# A nanobody against a Xanthocytophaga dehydratase

A glutamate on a target helix sits at the heart of this site, touched by both CDR1 and CDR3 of the starting nanobody. The target is hydroxymyristoyl-ACP dehydratase from Xanthocytophaga, possibly a single domain of it. Every structure and binding effect here is computed rather than measured.

Target sequence: MLINNLYTILQFEHQEKIEVSAQINVSHPIFKGHFPSMPILPGVCMVQLVKELIEEVHPHQTLLTHAGNIKFLSVINPEINDKVKVTIEIRNSDTNTITFTSSISQDQTIVFKFTGQLQNI

Starting nanobody: QVQLQESGGGSVQAGGSLKLSCAASGRTFSTHTVGWFRQAPGQDREFVATIGHDGSTYYADSVKGRFTISRDNAKNTGYLQMNSLKPEDTAVYYCAATLVTNATTVGQYMYWGQGTQVTVSS

Modelled complex:
């Protein structure tokens, strides 16, 4: 799990949408390899972060079965800005399947969009 | 369904001790902060103590030195040892849990127990 390792939660709200403020751990070892001269949050970590936040609200182990739309609009360099806001909208949730849209922003600029489907395992 | 259930409340004379337990079910809370809050009649719910996923602890000034928060992740349970109890400690005590780090306010907590009454008589 990346929570409390790569990122920590500063605020967590769930009314209509999941709205989370998090801080990226700039000292995490992953940034030595990605990349030695400039830390960039890997895209797979952003996907995993969204999945972990959904699993907080829906506490089942899940499998990402569909990642229909992933857009990397800007890089996240945690040396420059280590704060992110994550917004997740559950579009449909039945017994075994969660369909969602999500975004990550820094300073009100959306840097990542991710629409997909999780299935309970 | 995620649930927190407090136990160990009751009546005790001033100077006495009680140990509260908070049993969690429906998920494991090893990655979560666990907190205790209390509410006396006619007052807002107030912070008592918190313990992070890493075992770090924080206490309200009014209970520091008298209360000890702990957790047992293998049992998915939090604890509040309350010593040297005073009548002003009389309240309903609530267990709470959250992913928010260093959480000391009501609004930072995501899951709440039903509460257990603690009554300290003089």
């Amino acid at each position: 799990m990346l929570i409390n390792n790569l990122y920590t939660i500063l605020q967590f709200e769930h009314q209509e949408k999941i709205e989370v403020s998090a801080q990226i751990n700039v000292s995490h070892p992953i940034f030595k390899g990605h990349f030695p001269s400039m830390p960039i949050l890997p895209g797979v970590c952003m996907v995993q972060l969204v999945k972990e936040l959904i699993e907080e609200v829906h506490p089942h182990q899940t499998l990402l079965t569909h990642a229909g739309n992933i857009k990397f609009l800007s890089v996240i360099n945690p040396e420059i800005n280590d704060k992110v806001k994550v917004t997740i909208e559950i579009r449909n949730s039945d017994t075994n399947t969660i369909t969602f849209t999500s975004s990550i922003s820094q300073d009100q600029t959306i840097v990542f969009k991710f629409t997909g489907q999780l299935q309970n395992i | 369904q995620v649930q927190l259930q407090e136990s160990g409340g009751g009546s005790v004379q001033a100077g006495g001790s009680l140990k509260l337990s908070c049993a969690a079910s429906g998920r494991t809370f090893s990655t979560h902060t666990v907190g205790w809050f209390r509410q006396a009649p006619g007052q807002d719910r107030e912070f008592v103590a918190t313990i992070g996923h890493d075992g770090s602890t924080y206490y309200a000034d009014s209970v520091k030195g008298r209360f000890t928060i702990s957790r047992d992740n293998a049992k998915n349970t939090g604890y509040l040892q309350m010593n040297s109890l005073k009548p002003e400690d009389t309240a309903v005590y609530y267990c709470a849990a959250t992913l928010v780090t260093n959480a000391t306010t009501v609004g930072q907590y995501m899951y709440w127990g039903q509460g257990t009454q603690v009554t300290v008589s003089s």

Numbering is sequential along each chain, with no antibody scheme applied, and the glutamate is target Glu56. All mutations are in the nanobody. Each candidate is built on the running best and compared with it, beginning with the starting design.

## The target's N-terminal loop and helix

Q: In CDR2, His53 rests against target Asn4. Is there any binding benefit from His53Tyr?

A: No predicted benefit, and no harm. Tyrosine keeps the contact and adds a hydrogen bond to the Asn4 backbone, but either ring seems adequate. The starting design stays.

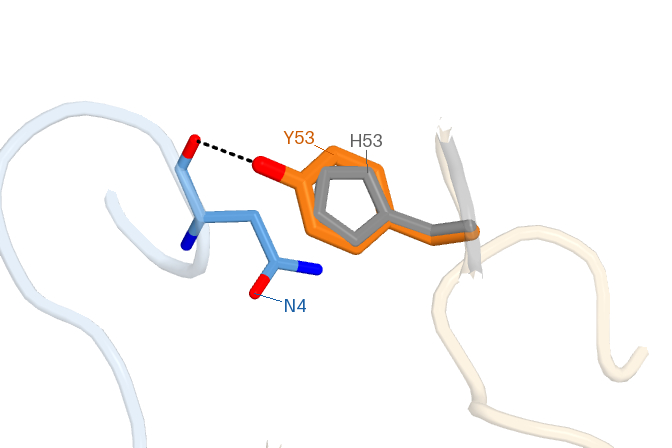
His53Tyr beside target Asn4, with the old side chain gray, the new one orange and target residues blue. The close-ups each come from a single predicted structure, whose polar contacts are dashed; the text goes by what most predictions agree on, which may be fewer bonds.

Q: In CDR3, Tyr111 lies against target Glu56 and hydrogen-bonds to its side chain and backbone. Does Tyr111Phe reduce binding?

A: Yes, predicted binding falls sharply, and the model cannot place the nanobody reliably. Phenylalanine lacks only the hydroxyl, so that group's hydrogen bonding probably anchors the interface.

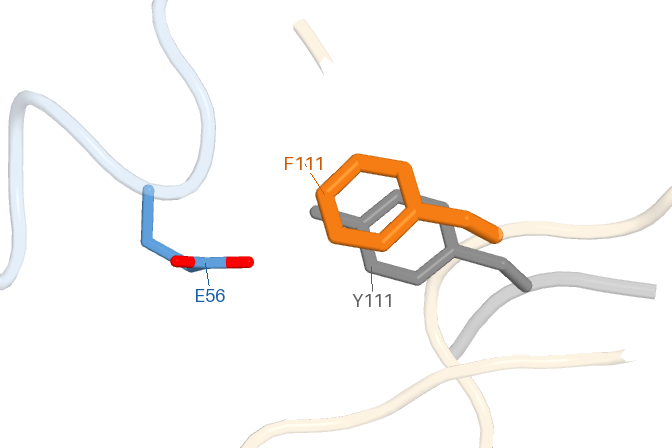
Tyr111Phe beside target Glu56.

## CDR3 between strand and helix

Q: Thr101 in CDR3 pairs backbone to backbone with target Ile9, and its hydroxyl also bonds to that backbone. Tyr111 holds target Glu56. Do Thr101Asn and Tyr111Gln together impair binding?

A: Yes, severely, in the prediction. No dependable complex forms. Glutamine can donate hydrogen bonds but lacks tyrosine's ring and reach, which may be explanation enough, though the two mutations cannot be separated.

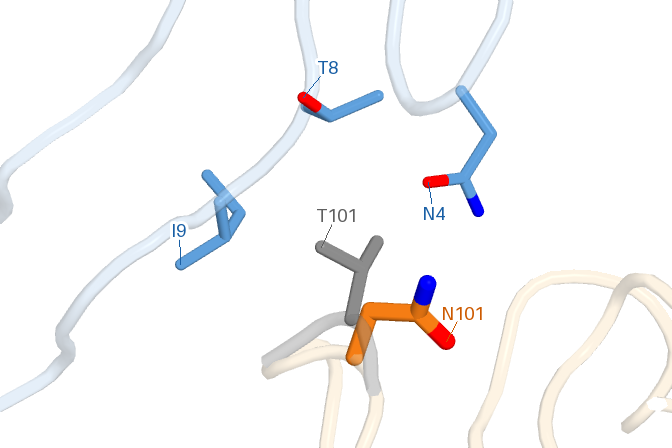
Thr101Asn with target Asn4, Thr8 and Ile9.

Q: In CDR3, Leu99 nestles among target Ile3, Ile9, Phe12 and Glu56, while Val100 touches target Leu10 and Gln11. Is there any benefit from Leu99Trp with Val100Glu?

A: None. The pair is a large predicted liability and leaves the binding position uncertain. Tryptophan may overfill the mostly hydrophobic pocket, or glutamate may sit poorly against Leu10.

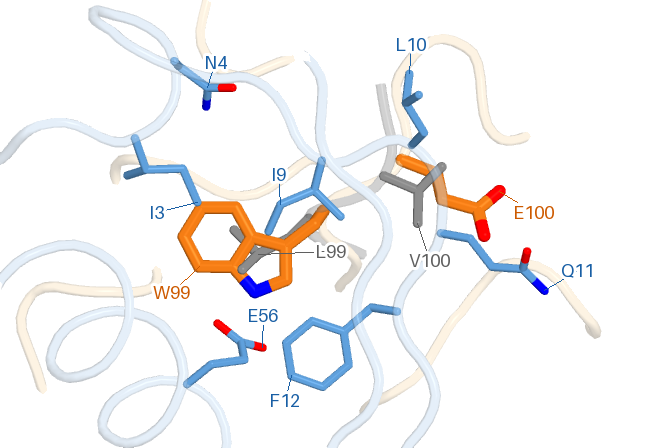
Leu99Trp and Val100Glu with target Ile3, Asn4, Ile9, Leu10, Gln11, Phe12 and Glu56.

Q: Does Tyr111Asn, replacing the ring that bonds to target Glu56 with a small amide, reduce binding?

A: Yes, the model shows a steep drop and no trustworthy arrangement. Asparagine is polar, but probably too short to reach where the tyrosine hydroxyl does.

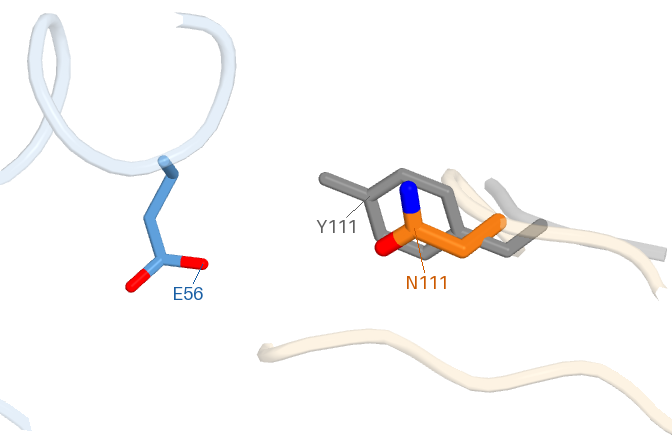
Tyr111Asn beside target Glu56.

## CDR1 and CDR3 around the helix

Q: Arg27 in CDR1 forms a salt bridge with target Glu56, bonds to its backbone, and leans on it and target Pro59. Thr101 bonds to the target Ile9 backbone. Do Arg27Phe and Thr101Tyr impair binding?

A: Yes, predicted binding is weaker. Phe27 has no lasting hold on the target. Tyr101 keeps the backbone pairing and meets target Thr8, but loses the side-chain hydrogen bond. Removing a positive charge beside an acidic surface is a plausible cause, though neither mutation is tested alone.

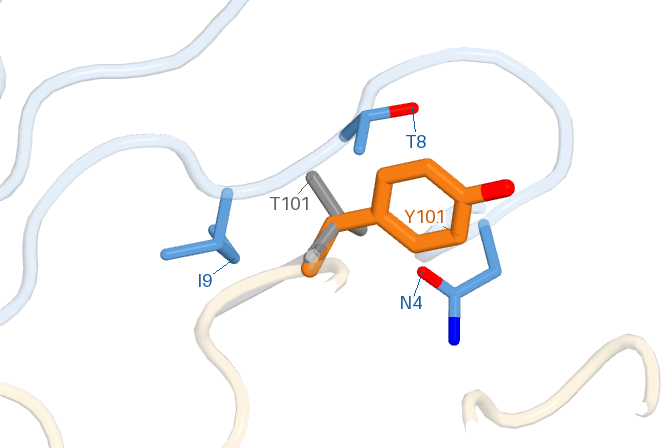
Thr101Tyr with target Asn4, Thr8 and Ile9.

Q: Arg27 pairs with target Glu56, and Met110 in CDR3 lies against target Phe12 and Glu56. Is there any benefit from Arg27Tyr with Met110Ile?

A: None. Predicted binding is far worse, with no settled complex. Tyrosine cannot form a salt bridge, and branched isoleucine may fit less well than flexible methionine. Either could be responsible.

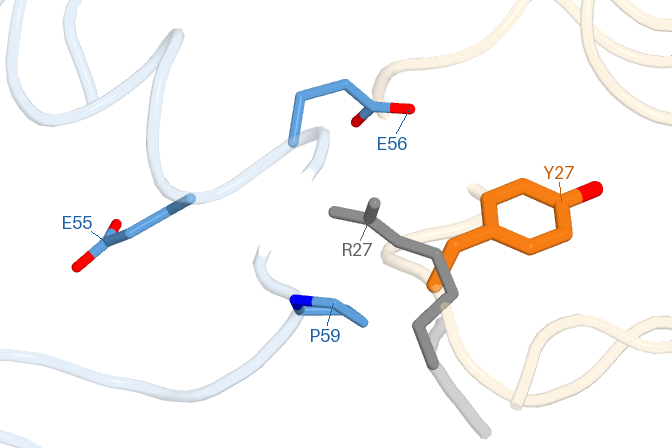
Arg27Tyr with target Glu55, Glu56 and Pro59.

Q: Leu99 fills the pocket by target Ile3 and Ile9, and shares target Phe12 and Glu56 with Met110. Do Leu99Glu and Met110Leu reduce binding?

A: Yes, greatly, according to the model, which finds no convincing placement. Burying a negative charge among hydrophobic residues and next to Glu56 is likely costly, although Leu110 may contribute.

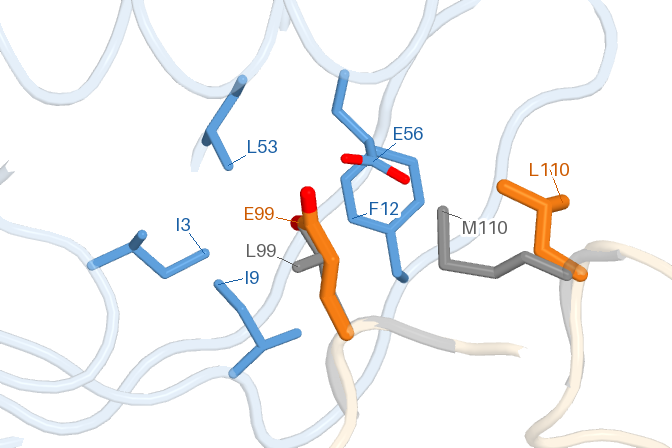
Leu99Glu and Met110Leu, with the variant laid onto the earlier design's pose, near target Ile3, Ile9, Phe12, Leu53 and Glu56.

Q: Does Tyr111Ser, which keeps a hydroxyl on the residue bonding to target Glu56, impair binding?

A: Yes, predicted binding is badly impaired, and the complex is again unresolved. Taken with the other replacements here, this suggests that the hydroxyl needs the ring to position it.

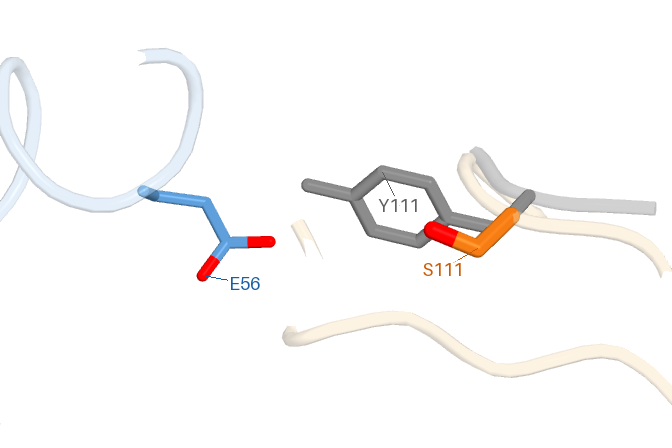
Tyr111Ser beside target Glu56.

## The N-terminal loop and its neighbours

Q: Thr31 in CDR1 touches target Met1 and bonds through its backbone to target Asn4. Leu99 occupies the hydrophobic pocket. Is there any benefit from Thr31Lys with Leu99Ile?

A: Yes, a predicted benefit, and this candidate becomes the running best. Both positions keep their partners, while Arg27 no longer packs against target Glu56. Isoleucine might fit more snugly, or lysine might suit the nearby acidic surface, but the contacts do not explain the gain.

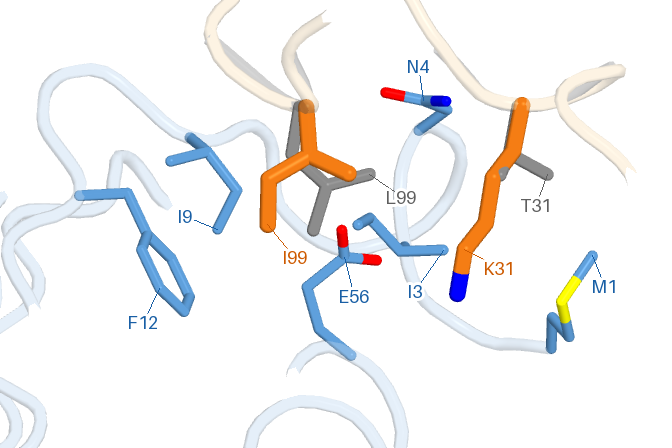
Leu99Ile and Thr31Lys with target Met1, Ile3, Asn4, Ile9, Phe12 and Glu56.

Q: His53 touches target Asn4, and Thr101 bonds to the target Ile9 backbone. Do His53Tyr and Thr101Val reduce binding?

A: No, they increase predicted binding, and both join the running best. Tyr53 rests on Asn4. Val101 gives up the hydroxyl bond, keeps the backbone pairing and gains contact with target Thr8. Arg27 settles against target Glu56 again. His53Tyr alone was neutral in the starting design, which points tentatively to valine, whose branched shape suits strand pairing.

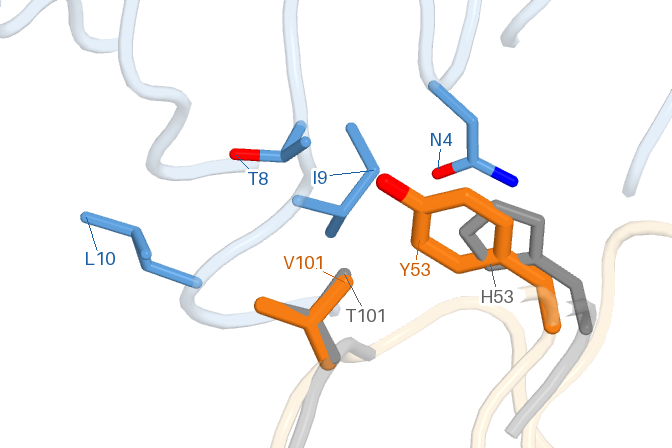
Thr101Val and His53Tyr with target Asn4, Thr8, Ile9 and Leu10.

Q: Gly26 in CDR1 makes no consistent contact with the target. Does Gly26Leu impair binding?

A: No, it improves predicted binding and is carried forward. Leu26 has no steady contact either, but its neighbours change partners. Arg27 leaves target Glu56 for a salt bridge with target Glu55 and a contact with target His60, while Thr28 meets target Met1. Replacing flexible glycine probably reshapes the loop.

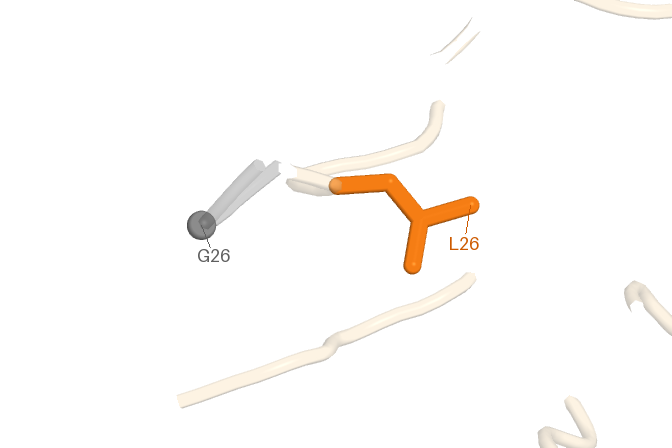
Gly26Leu, with the old binder laid onto the new pose and no target residue close enough to draw.

## The surface around target Phe12

Q: Ile99 sits among target Ile3, Ile9, Phe12 and Glu56, and Met110 touches the latter two. Is there any benefit from Ile99Arg with Met110Tyr?

A: None. The model predicts a heavy loss and no clear binding mode. Despite the nearby glutamate, long, charged arginine probably suits this pocket poorly, and tyrosine may add crowding.

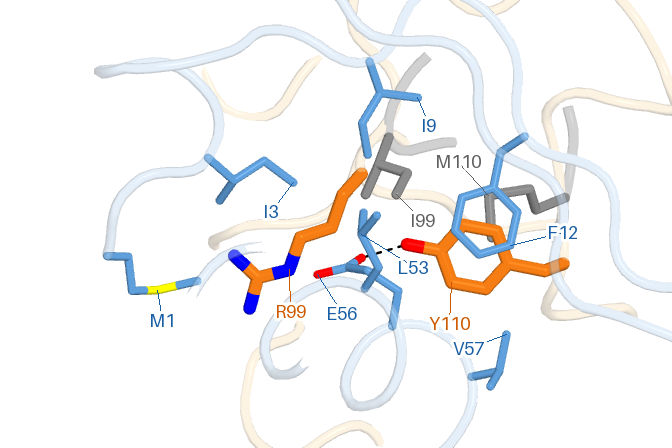
Ile99Arg and Met110Tyr with target Met1, Ile3, Ile9, Phe12, Leu53, Glu56 and Val57.

Q: Ile99 fills that pocket, while Val101 touches target Thr8 and pairs with target Ile9. Do Ile99Phe and Val101Met reduce binding?

A: Yes, predicted binding drops steeply, with no reliable placement. Phenylalanine is hydrophobic but, like tryptophan, may be too bulky. Methionine's share of the loss is unknown.

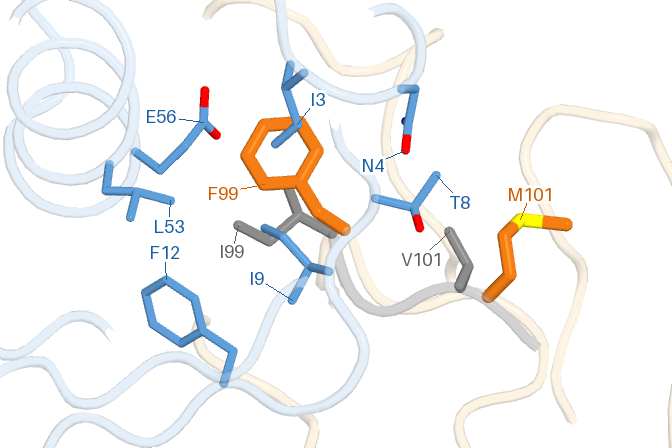
Ile99Phe and Val101Met with target Ile3, Asn4, Thr8, Ile9, Phe12, Leu53 and Glu56.

Q: Tyr53 rests on target Asn4, and Val100 now lies along target Leu10, Gln11 and Phe12. Do Tyr53Gln and Val100Leu impair binding?

A: Yes, the computed loss is large, and the complex becomes uncertain. Position 53 may need a ring, or position 100 a compact side chain. The running best is unchanged.

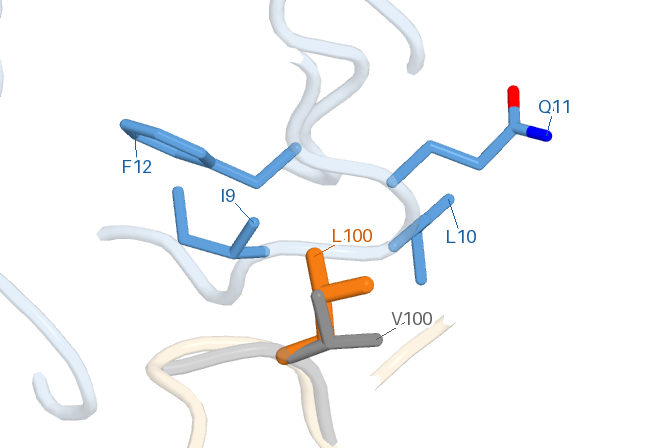
Val100Leu, with the variant laid onto the earlier design's pose, near target Ile9, Leu10, Gln11 and Phe12.

## What this target wants

The best design carries Gly26Leu, Thr31Lys, His53Tyr, Leu99Ile and Thr101Val. It is predicted to bind far better than the start, with a confidently modelled interface.

Final nanobody: QVQLQESGGGSVQAGGSLKLSCAASLRTFSKHTVGWFRQAPGQDREFVATIGYDGSTYYADSVKGRFTISRDNAKNTGYLQMNSLKPEDTAVYYCAATIVVNATTVGQYMYWGQGTQVTVSS

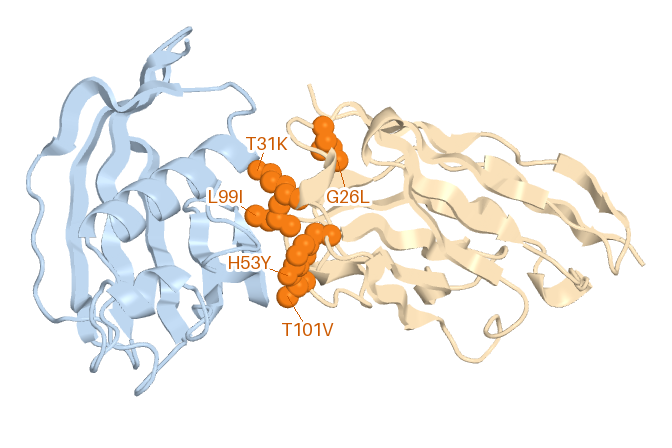
The whole final complex, with the target pale blue, the binder pale orange and side chains that differ from the start as orange spheres.

At the acidic helix, the predictions favor hydrogen-bond donors and positive charges. Binder Tyr111 has the clearest support and joins His32 in bonding to target Glu56. In the final model, binder Lys31 also forms a salt bridge with Glu56, while Arg27 pairs with target Glu55.

In the pocket by target Ile3, Ile9 and Phe12, they favor a medium aliphatic residue at binder position 99, with Met110 alongside. Valines at binder positions 100 and 101 suit the target strand, where backbone pairing with Ile9 persists. Histidine or tyrosine at binder position 53 covers target Asn4, and leucine at binder position 26 appears to help indirectly.

The predictions argue most firmly against replacing Tyr111. On evidence from paired mutations only, they also discourage aromatic replacements for Arg27, changes to Val100 or Met110, and charged or aromatic side chains at position 99.